A glutamine on one strand of the target, a DUF1828 domain-containing protein, stands out because both helices of the starting minibinder reach it. Every structure here is computed, and every verdict comes from a prediction about the interface, not from a measurement of affinity.

Target sequence: MSQNFQAGDFLIFQIESGYGLLRILAVDETEDGTIWHLAAYNEMFMDIDSADAAIENFNNLTISYPHLALTNRAFESTQVARMKNEPLENEDLKAFVEWQDNLHRKVSDLSVRLLLGLR

Starting binder: NNYFYPYGPGFTLPEVIAMILDDIAQLLRKLQNASPESRERLIAMIEQYLEDLERVVEMLEAEQ

Folding the sequences together gives this model.
Amino acid sequence: MSQNFQAGDFLIFQIESGYGLLRILAVDETEDGTIWHLAAYNEMFMDIDSADAAIENFNNLTISYPHLALTNRAFESTQVARMKNEPLENEDLKAFVEWQDNLHRKVSDLSVRLLLGLR
Amino acid sequence: NNYFYPYGPGFTLPEVIAMILDDIAQLLRKLQNASPESRERLIAMIEQYLEDLERVVEMLEAEQ
């Protein structure tokens, strides 16, 4: 069953030694395809239950990358599972809004593992 | 090659297949002690890897 992703979703993705955590900031559906806007957290987890517990206190999580823009194939290559959804606040979106105002809005075609140099 | 680079450039298609299988194997080992919710998340990730595996196999077939 395919997952239905939306803004505010926490996402978990696999790395060699465990799991990383992302958050969807926005999903931009364009004529040329979907652009996925994400934040990446600094914390890594040994299992999914530990990530789930950390999300319950998500204000204690540390942002390592406040905004990433990915092509649809980069997002699909990241191999995510959808976790809890929480409403976004204006502070969560600041870096994304700054990206929107940039004339040379760059979108990455690399999975999150590759983009962040994670194995 | 037009395939996405989940593992970076410089790998042959058989090497990419082996890496996908290794990642799936890690997830399968986690299933043994997973809570019901963790099991659902692991299965979702495995399903995505299986879709990528199908694409890489199709690319390999096209080389013939």
């Amino acid at each position: 069953m395919s997952q239905n992703f939306q803004a505010g979703d926490f996402l978990i993705f696999q790395i060699e030694s465990g799991y990383g955590l992302l958050r969807i900031l926005a999903v931009d559906e364009t004529e040329d395809g979907t652009i996925w806007h994400l934040a990446a957290y600094n914390e890594m987890f040994m299992d999914i239950d530990s990530a789930d517990a950390a999300i319950e206190n998500f204000n204690n999580l540390t942002i390592s990358y406040p905004h990433l823009a990915l092509t649809n194939r980069a997002f699909e290559s990241t191999q995510v599972a959808r976790m809890k959804n929480e409403p976004l606040e204006n502070e969560d979106l600041k870096a994304f809004v700054e990206w929107q105002d940039n004339l040379h809005r760059k979108v990455s075609d690399l999975s999150v593992r590759l983009l962040l140099g994670l194995r | 090659n037009n395939y996405f680079y989940p593992y970076g450039p410089g790998f042959t298609l058989p090497e990419v297949i082996a890496m996908i299988l290794d990642d799936i194997a890690q997830l399968l080992r986690k299933l043994q002690n997973a809570s019901p919710e963790s099991r659902e998340r692991l299965i979702a990730m495995i399903e995505q890897y299986l879709e990528d595996l199908e694409r890489v196999v199709e690319m390999l077939e096209a080389e013939q």

That glutamine is target Q14, met by binder D23 and L27 from helix 1 and Y49 from helix 2. Helix 2 also lies along target I48, A81 and Q79. Each trial makes one substitution in the incumbent, the best design so far.

Q: Binder E47, in helix 2, only grazes target M1. What does E47N do?

A: Predicted binding is about the same, and the starting design stays. The asparagine also just brushes M1, so neither side chain seems to contribute much here.

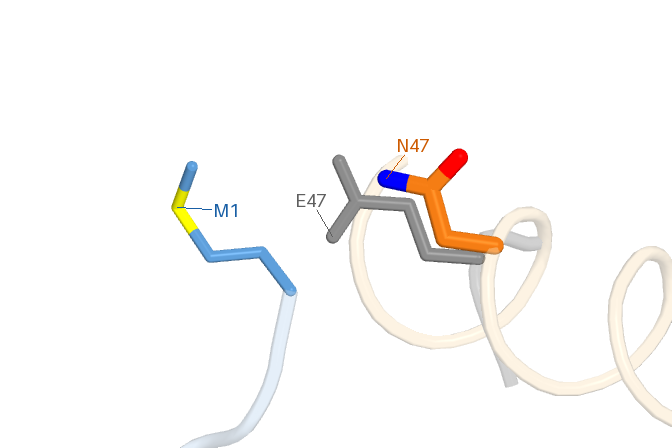
E47N beside target M1, with the old side chain gray, the new one orange and the target blue. Only one of the repeated predictions is pictured each time, with dashes for its possible hydrogen bonds; some don't hold up in repeat predictions, and the text doesn't count them.

Q: Binder Y49 rests against target Q79 and hydrogen-bonds to target Q14 and R113. How does Y49N fare?

A: It is predicted to bind far worse and is dropped. The binder can no longer be placed reliably on the target. A small amide probably cannot fill the space that the aromatic ring occupies.

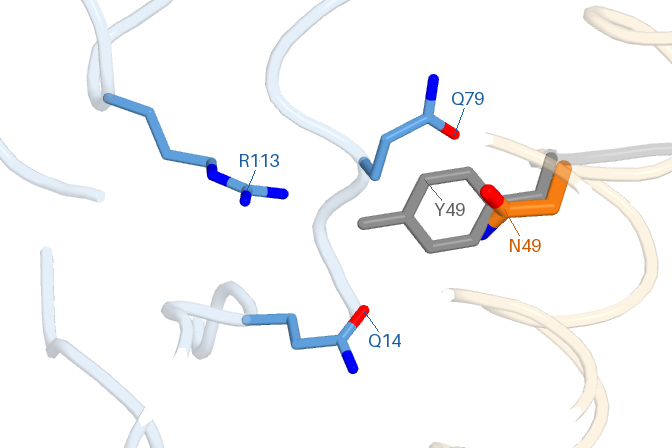
Y49N with target Q14, Q79 and R113.

Q: Binder K30, in helix 1, hydrogen-bonds to the backbone of target M46. What follows from K30R?

A: The predicted effect is large and positive, and K30R enters the incumbent. The arginine hydrogen-bonds to target Q14 and the backbone of I15 and G18, while lying against Q14, G18 and Y19. Elsewhere, binder L42 gains contact with target Y19 and binder M45 with target F13, though Y49 loses its bond to Q14. Since the charge is unchanged, the likely advantage is the flat guanidinium group, which can donate hydrogen bonds in several directions along a loop.

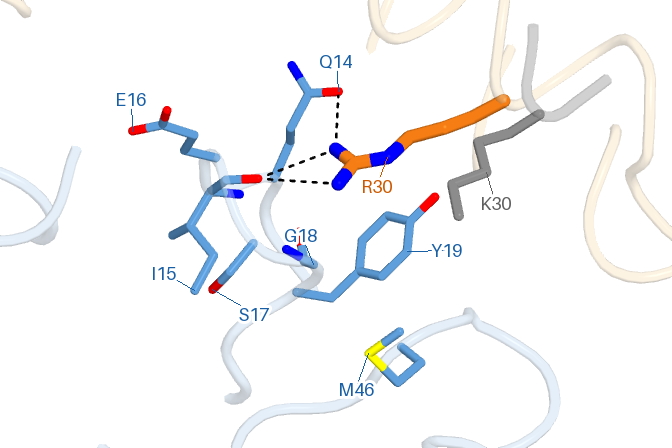
K30R with target Q14 through Y19 and M46.

Q: Binder P36, at the start of helix 2, has no lasting contact with the target. What happens with P36G?

A: The variant is predicted to bind worse, so proline stays. Glycine makes no steady contact either, and neighboring binder S35 loses its hydrogen bond to target D49. Added flexibility may loosen the turn that positions the serine.

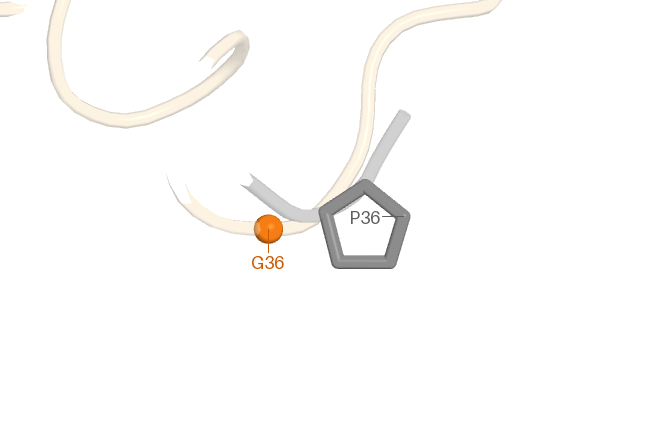
P36G, with no target residue near enough to draw.

Q: In the incumbent, binder Y49 still touches target Q79 and hydrogen-bonds to R113. What about Y49Q?

A: The predicted effect is strongly negative, and tyrosine remains. No dependable bound arrangement emerges. Glutamine is longer than asparagine, but it too lacks the broad nonpolar face this position appears to need.

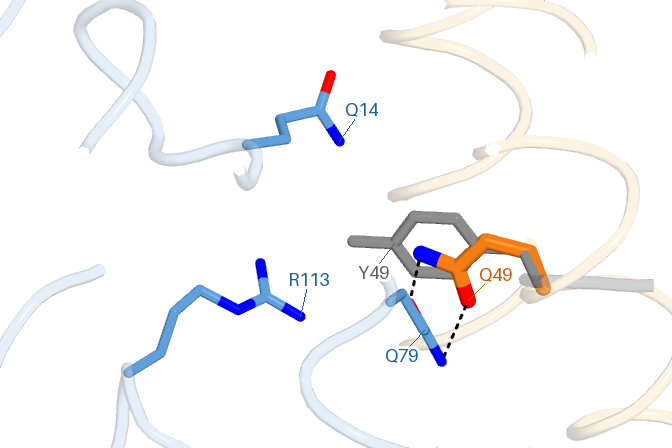
Y49Q with target Q14, Q79 and R113.

Q: Binder Q48, in helix 2, also leans on target Q79. How does Q48N compare?

A: It is predicted to bind far worse and is set aside. Asparagine still touches Q79, but the binder shifts and its M45 loses contact with target F13. Perhaps the shorter side chain keeps its contact only by unseating the helix.

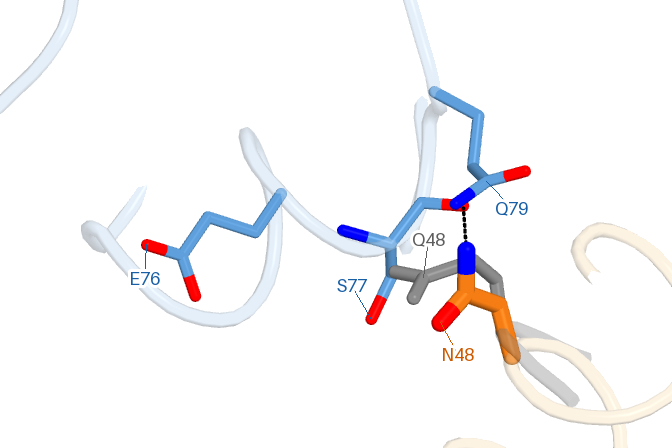
Q48N with target E76, S77 and Q79.

Q: Binder Y5, in the N-terminal loop, makes glancing contact with target L114. What does Y5K bring?

A: This variant is predicted to bind better, and Y5K joins K30R in the incumbent. Lysine lies against target D109. Next door, binder P6 gains contacts with target R73 and A74 and a backbone-to-backbone hydrogen bond with S111, although binder R41 loses its bond to the backbone of target R82. A positive charge near the aspartate plausibly helps the whole loop settle.

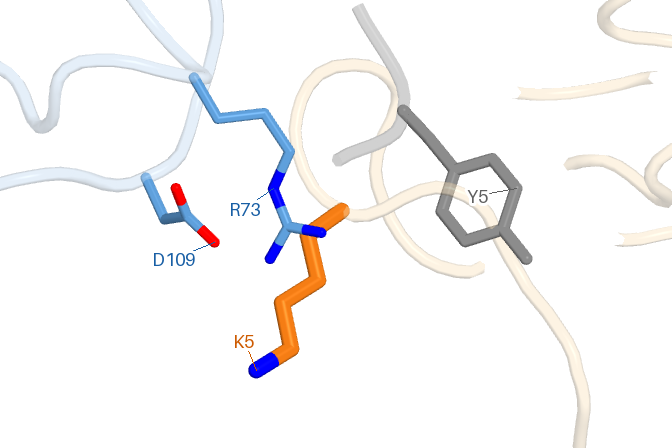
Y5K with target R73 and D109.

Q: Binder P6 now sits against target R73, A74 and S77, with its backbone bonded to S111. What is the effect of P6A?

A: The predicted effect is negative, and the incumbent holds. Alanine keeps S77 and some hydrogen bonding to S111, but gives up R73, A74 and the backbone-to-backbone bond. The proline ring probably supplies both contact surface and a fixed backbone shape.

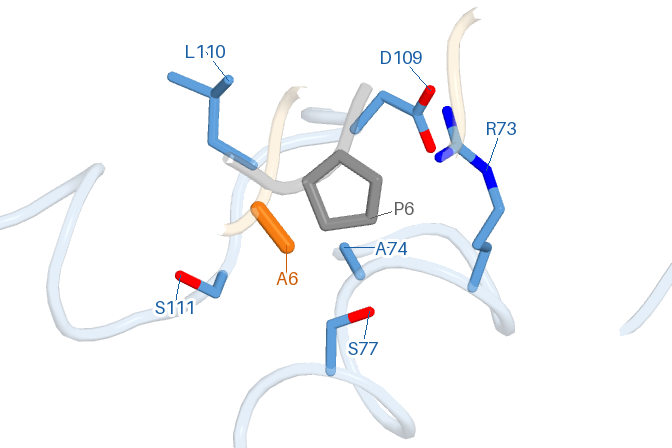
P6A with target R73, A74, S77 and D109 through S111.

Q: Binder R30 hydrogen-bonds to target Q14 and the backbone of I15 and G18, and touches Y19. How does R30M do?

A: It is predicted to bind far worse, so arginine is kept. The complex has no trustworthy geometry. Methionine is long but cannot donate hydrogen bonds, which suggests that reach alone does not satisfy this target loop.

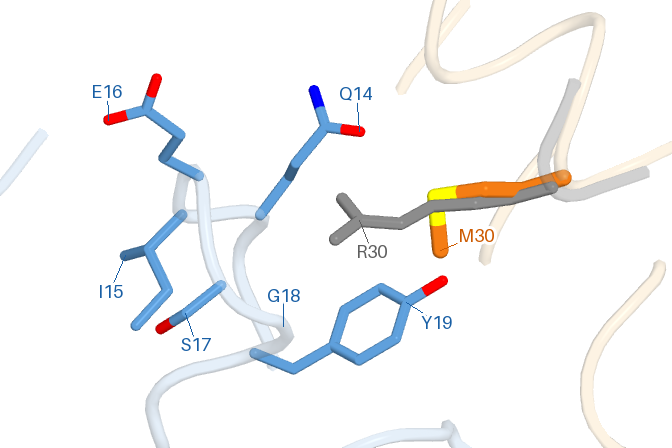
R30M with target Q14 through Y19.

Q: Binder E37, in helix 2, sits close to target D52, another negative charge. What comes of E37Y?

A: The predicted effect is positive, and the incumbent becomes Y5K+K30R+E37Y. Tyrosine lies against target I48, D52 and M83 and hydrogen-bonds to that aspartate. Binder R41 and Q48 regain bonds to the target backbone, while R41 gives up target M83 and a salt bridge to target D52. Relief of repulsion and new hydrophobic contact may both help, and this trial cannot separate them.

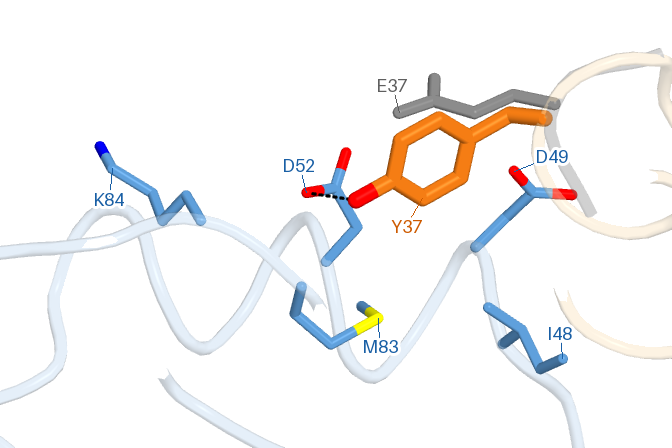
E37Y with target I48, D49, D52, M83 and K84.

Q: Binder Y49 continues to contact target Q79 and hydrogen-bond to R113. Where does Y49F land?

A: Predicted binding is essentially unchanged, and the incumbent stays. Phenylalanine keeps the Q79 contact without the bond to R113, and binder D23 gains a hydrogen bond to target Q14. Taken with the asparagine and glutamine trials, this points to the ring mattering more than the hydroxyl.

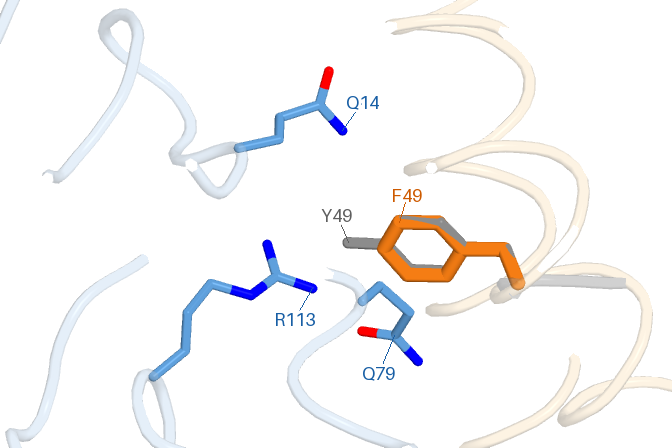
Y49F with target Q14, Q79 and R113.

Q: Binder L27, in helix 1, presses against target Q14. What does L27Q do?

A: The variant is predicted to bind far worse and is discarded. Glutamine still touches Q14 and adds a hydrogen bond to target Y19. However, binder Q26 and R30 stop packing against Q14, and binder D23 loses its salt bridge to target R113. A polar group here may disturb its neighbors at a cost the new bond cannot repay.

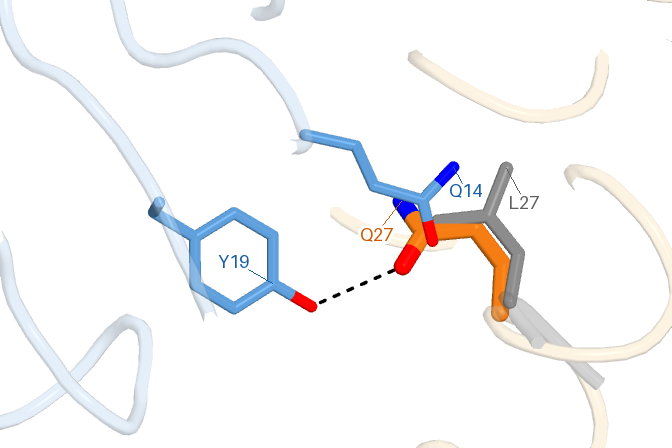
L27Q with target Q14 and Y19.

Q: Binder M45, in helix 2, nestles among target I12, F13, Y19 and A81. How does M45I fare?

A: The predicted effect is large and negative, so methionine stays. With no reliable placement of the binder, there are no new contacts to read. Isoleucine is also hydrophobic, but being shorter and branched near the backbone, it probably cannot reach into the same space.

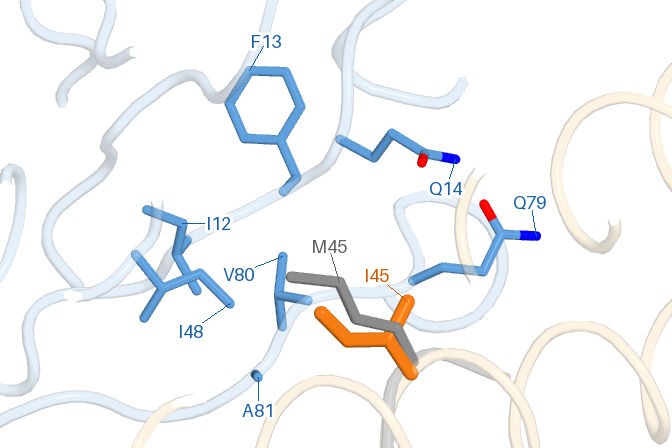
M45I with target residues including I12, F13 and A81.

Q: Back at binder L27 and its contact with target Q14, what happens with L27M?

A: The predicted effect is roughly neutral, and leucine is retained. Methionine keeps the Q14 contact, while binder M45 loses target F13 and Y19. The salt bridge from binder D23 to target R113 disappears here too, so its loss alone is unlikely to explain L27Q. Nonpolar character seems to be what counts.

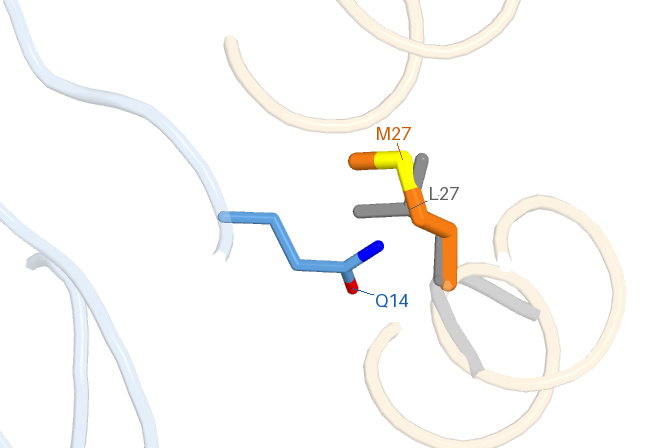
L27M with target Q14.

Q: Binder A44, in helix 2, scarcely reaches target Q3 and A81. What follows from A44I?

A: It is predicted to bind about as well as the incumbent and is not adopted. Isoleucine makes fuller contact with both residues, while binder E47 loses contact with target M1. The changes may offset each other, or this spot may simply matter little.

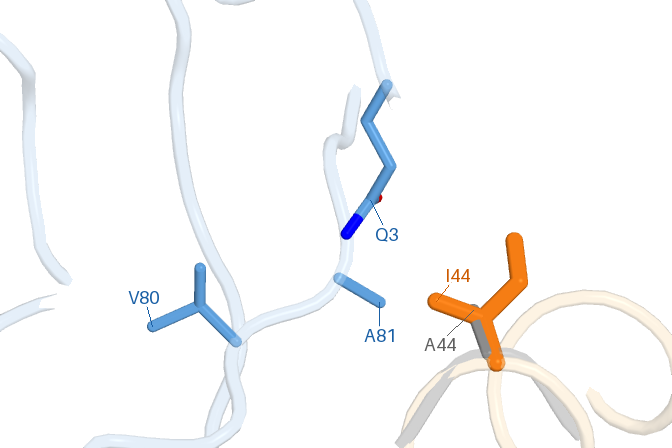
A44I with target Q3, V80 and A81.

Q: Binder P6 still meets target R73, A74 and S77 and bonds to S111. How does P6L compare?

A: It is predicted to bind worse, and proline remains. Leucine touches only S77, and the bonds to S111 vanish, although binder K5 gains a salt bridge with target D109. With both a smaller and a larger residue falling short, proline's constrained shape is the likely asset.

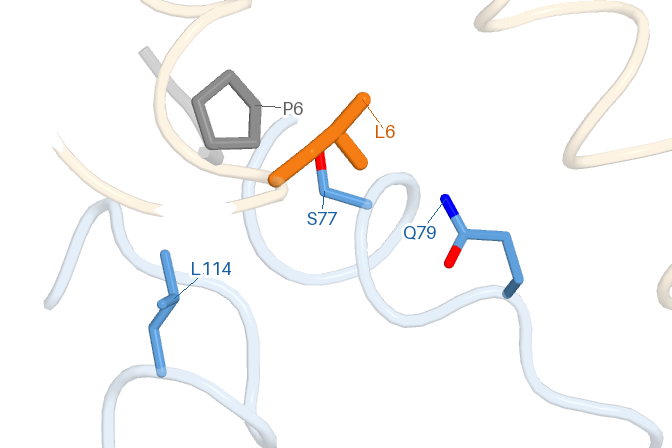
P6L with target S77, Q79 and L114.

Q: Binder F11, in the loop before helix 1, makes no consistent target contact. What is the effect of F11L?

A: Predicted binding stays level, and the incumbent stands. Leucine finds no steady partner either. Binder Y3 gains contacts with target R73, while binder S38 loses target I48 and D49. The contacts do not explain these distant changes.

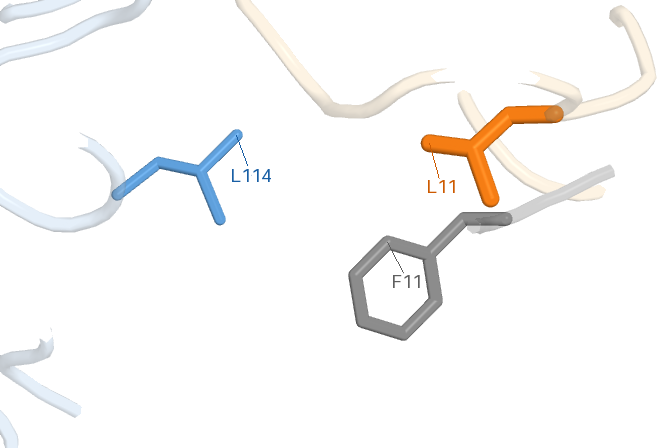
F11L with target L114.

Q: Binder S35, in the loop between the helices, hydrogen-bonds to target D49. What comes of S35D?

A: The predicted effect is strongly negative, and serine is kept. The binder's position becomes uncertain. The substitution replaces a hydrogen-bond donor with a carboxylate facing another carboxylate, so repulsion is a likely cause.

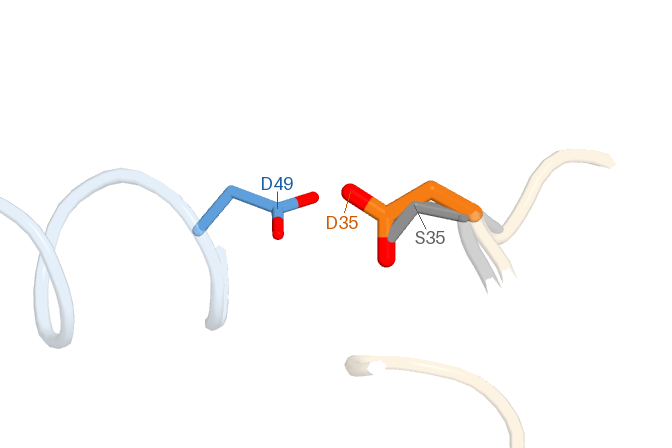
S35D with target D49.

Q: Binder L42, in helix 2, touches target Y19 and I48. What does L42I do?

A: Predicted binding is much the same, and leucine stays. Isoleucine keeps I48 but loses Y19, and binder M45 loses target I12. This position appears to accept branching near the backbone more readily than position 45 does.

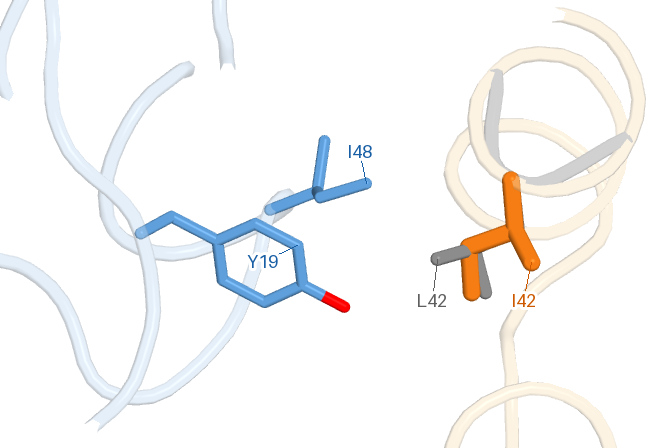
L42I with target Y19 and I48.

The best design overall is Y5K+K30R+E37Y. It is predicted to bind far better than the start, and its interface is modelled with confidence.

Final binder: NNYFKPYGPGFTLPEVIAMILDDIAQLLRRLQNASPYSRERLIAMIEQYLEDLERVVEMLEAEQ

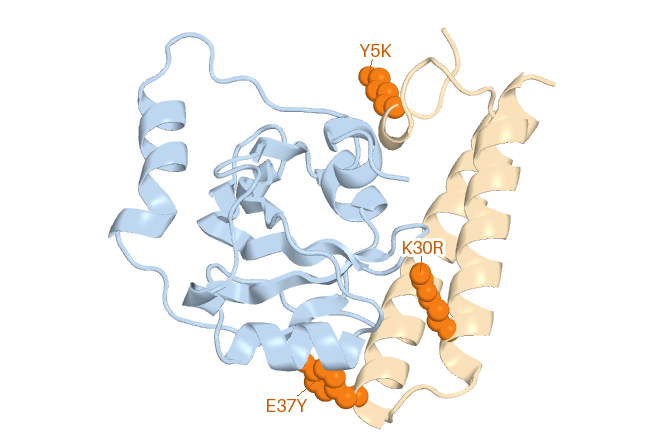
The whole final complex, with the target pale blue, the binder pale orange and the side chains of Y5K+K30R+E37Y as orange spheres.

Against this target, the predictions favor an arginine at binder position 30, donating hydrogen bonds to target Q14 and the loop backbone beyond it, with a nonpolar leucine or methionine nearby at 27. On helix 2 they favor methionine at 45 for the patch formed by target I12, F13, Y19 and A81. Target Q79 is best met by glutamine at binder position 48 and an aromatic ring at 49, with or without a hydroxyl.

Near the acidic target residues D49 and D52, the predictions prefer neutral hydrogen-bond donors: serine at binder position 35 and tyrosine at 37, whose ring also covers target I48 and M83. They also favor lysine at binder position 5, beside target D109, and prolines at 6 and 36, probably for the backbone shapes they hold. Binder positions 11, 42, 44 and 47 tolerate the substitutions tried without predicted gain.

What the predictions disfavor is negative charge facing target D49 or D52, loss of either of those prolines, polar amides at binder positions 27 and 49, a shorter amide at 48, methionine at 30 and isoleucine at 45.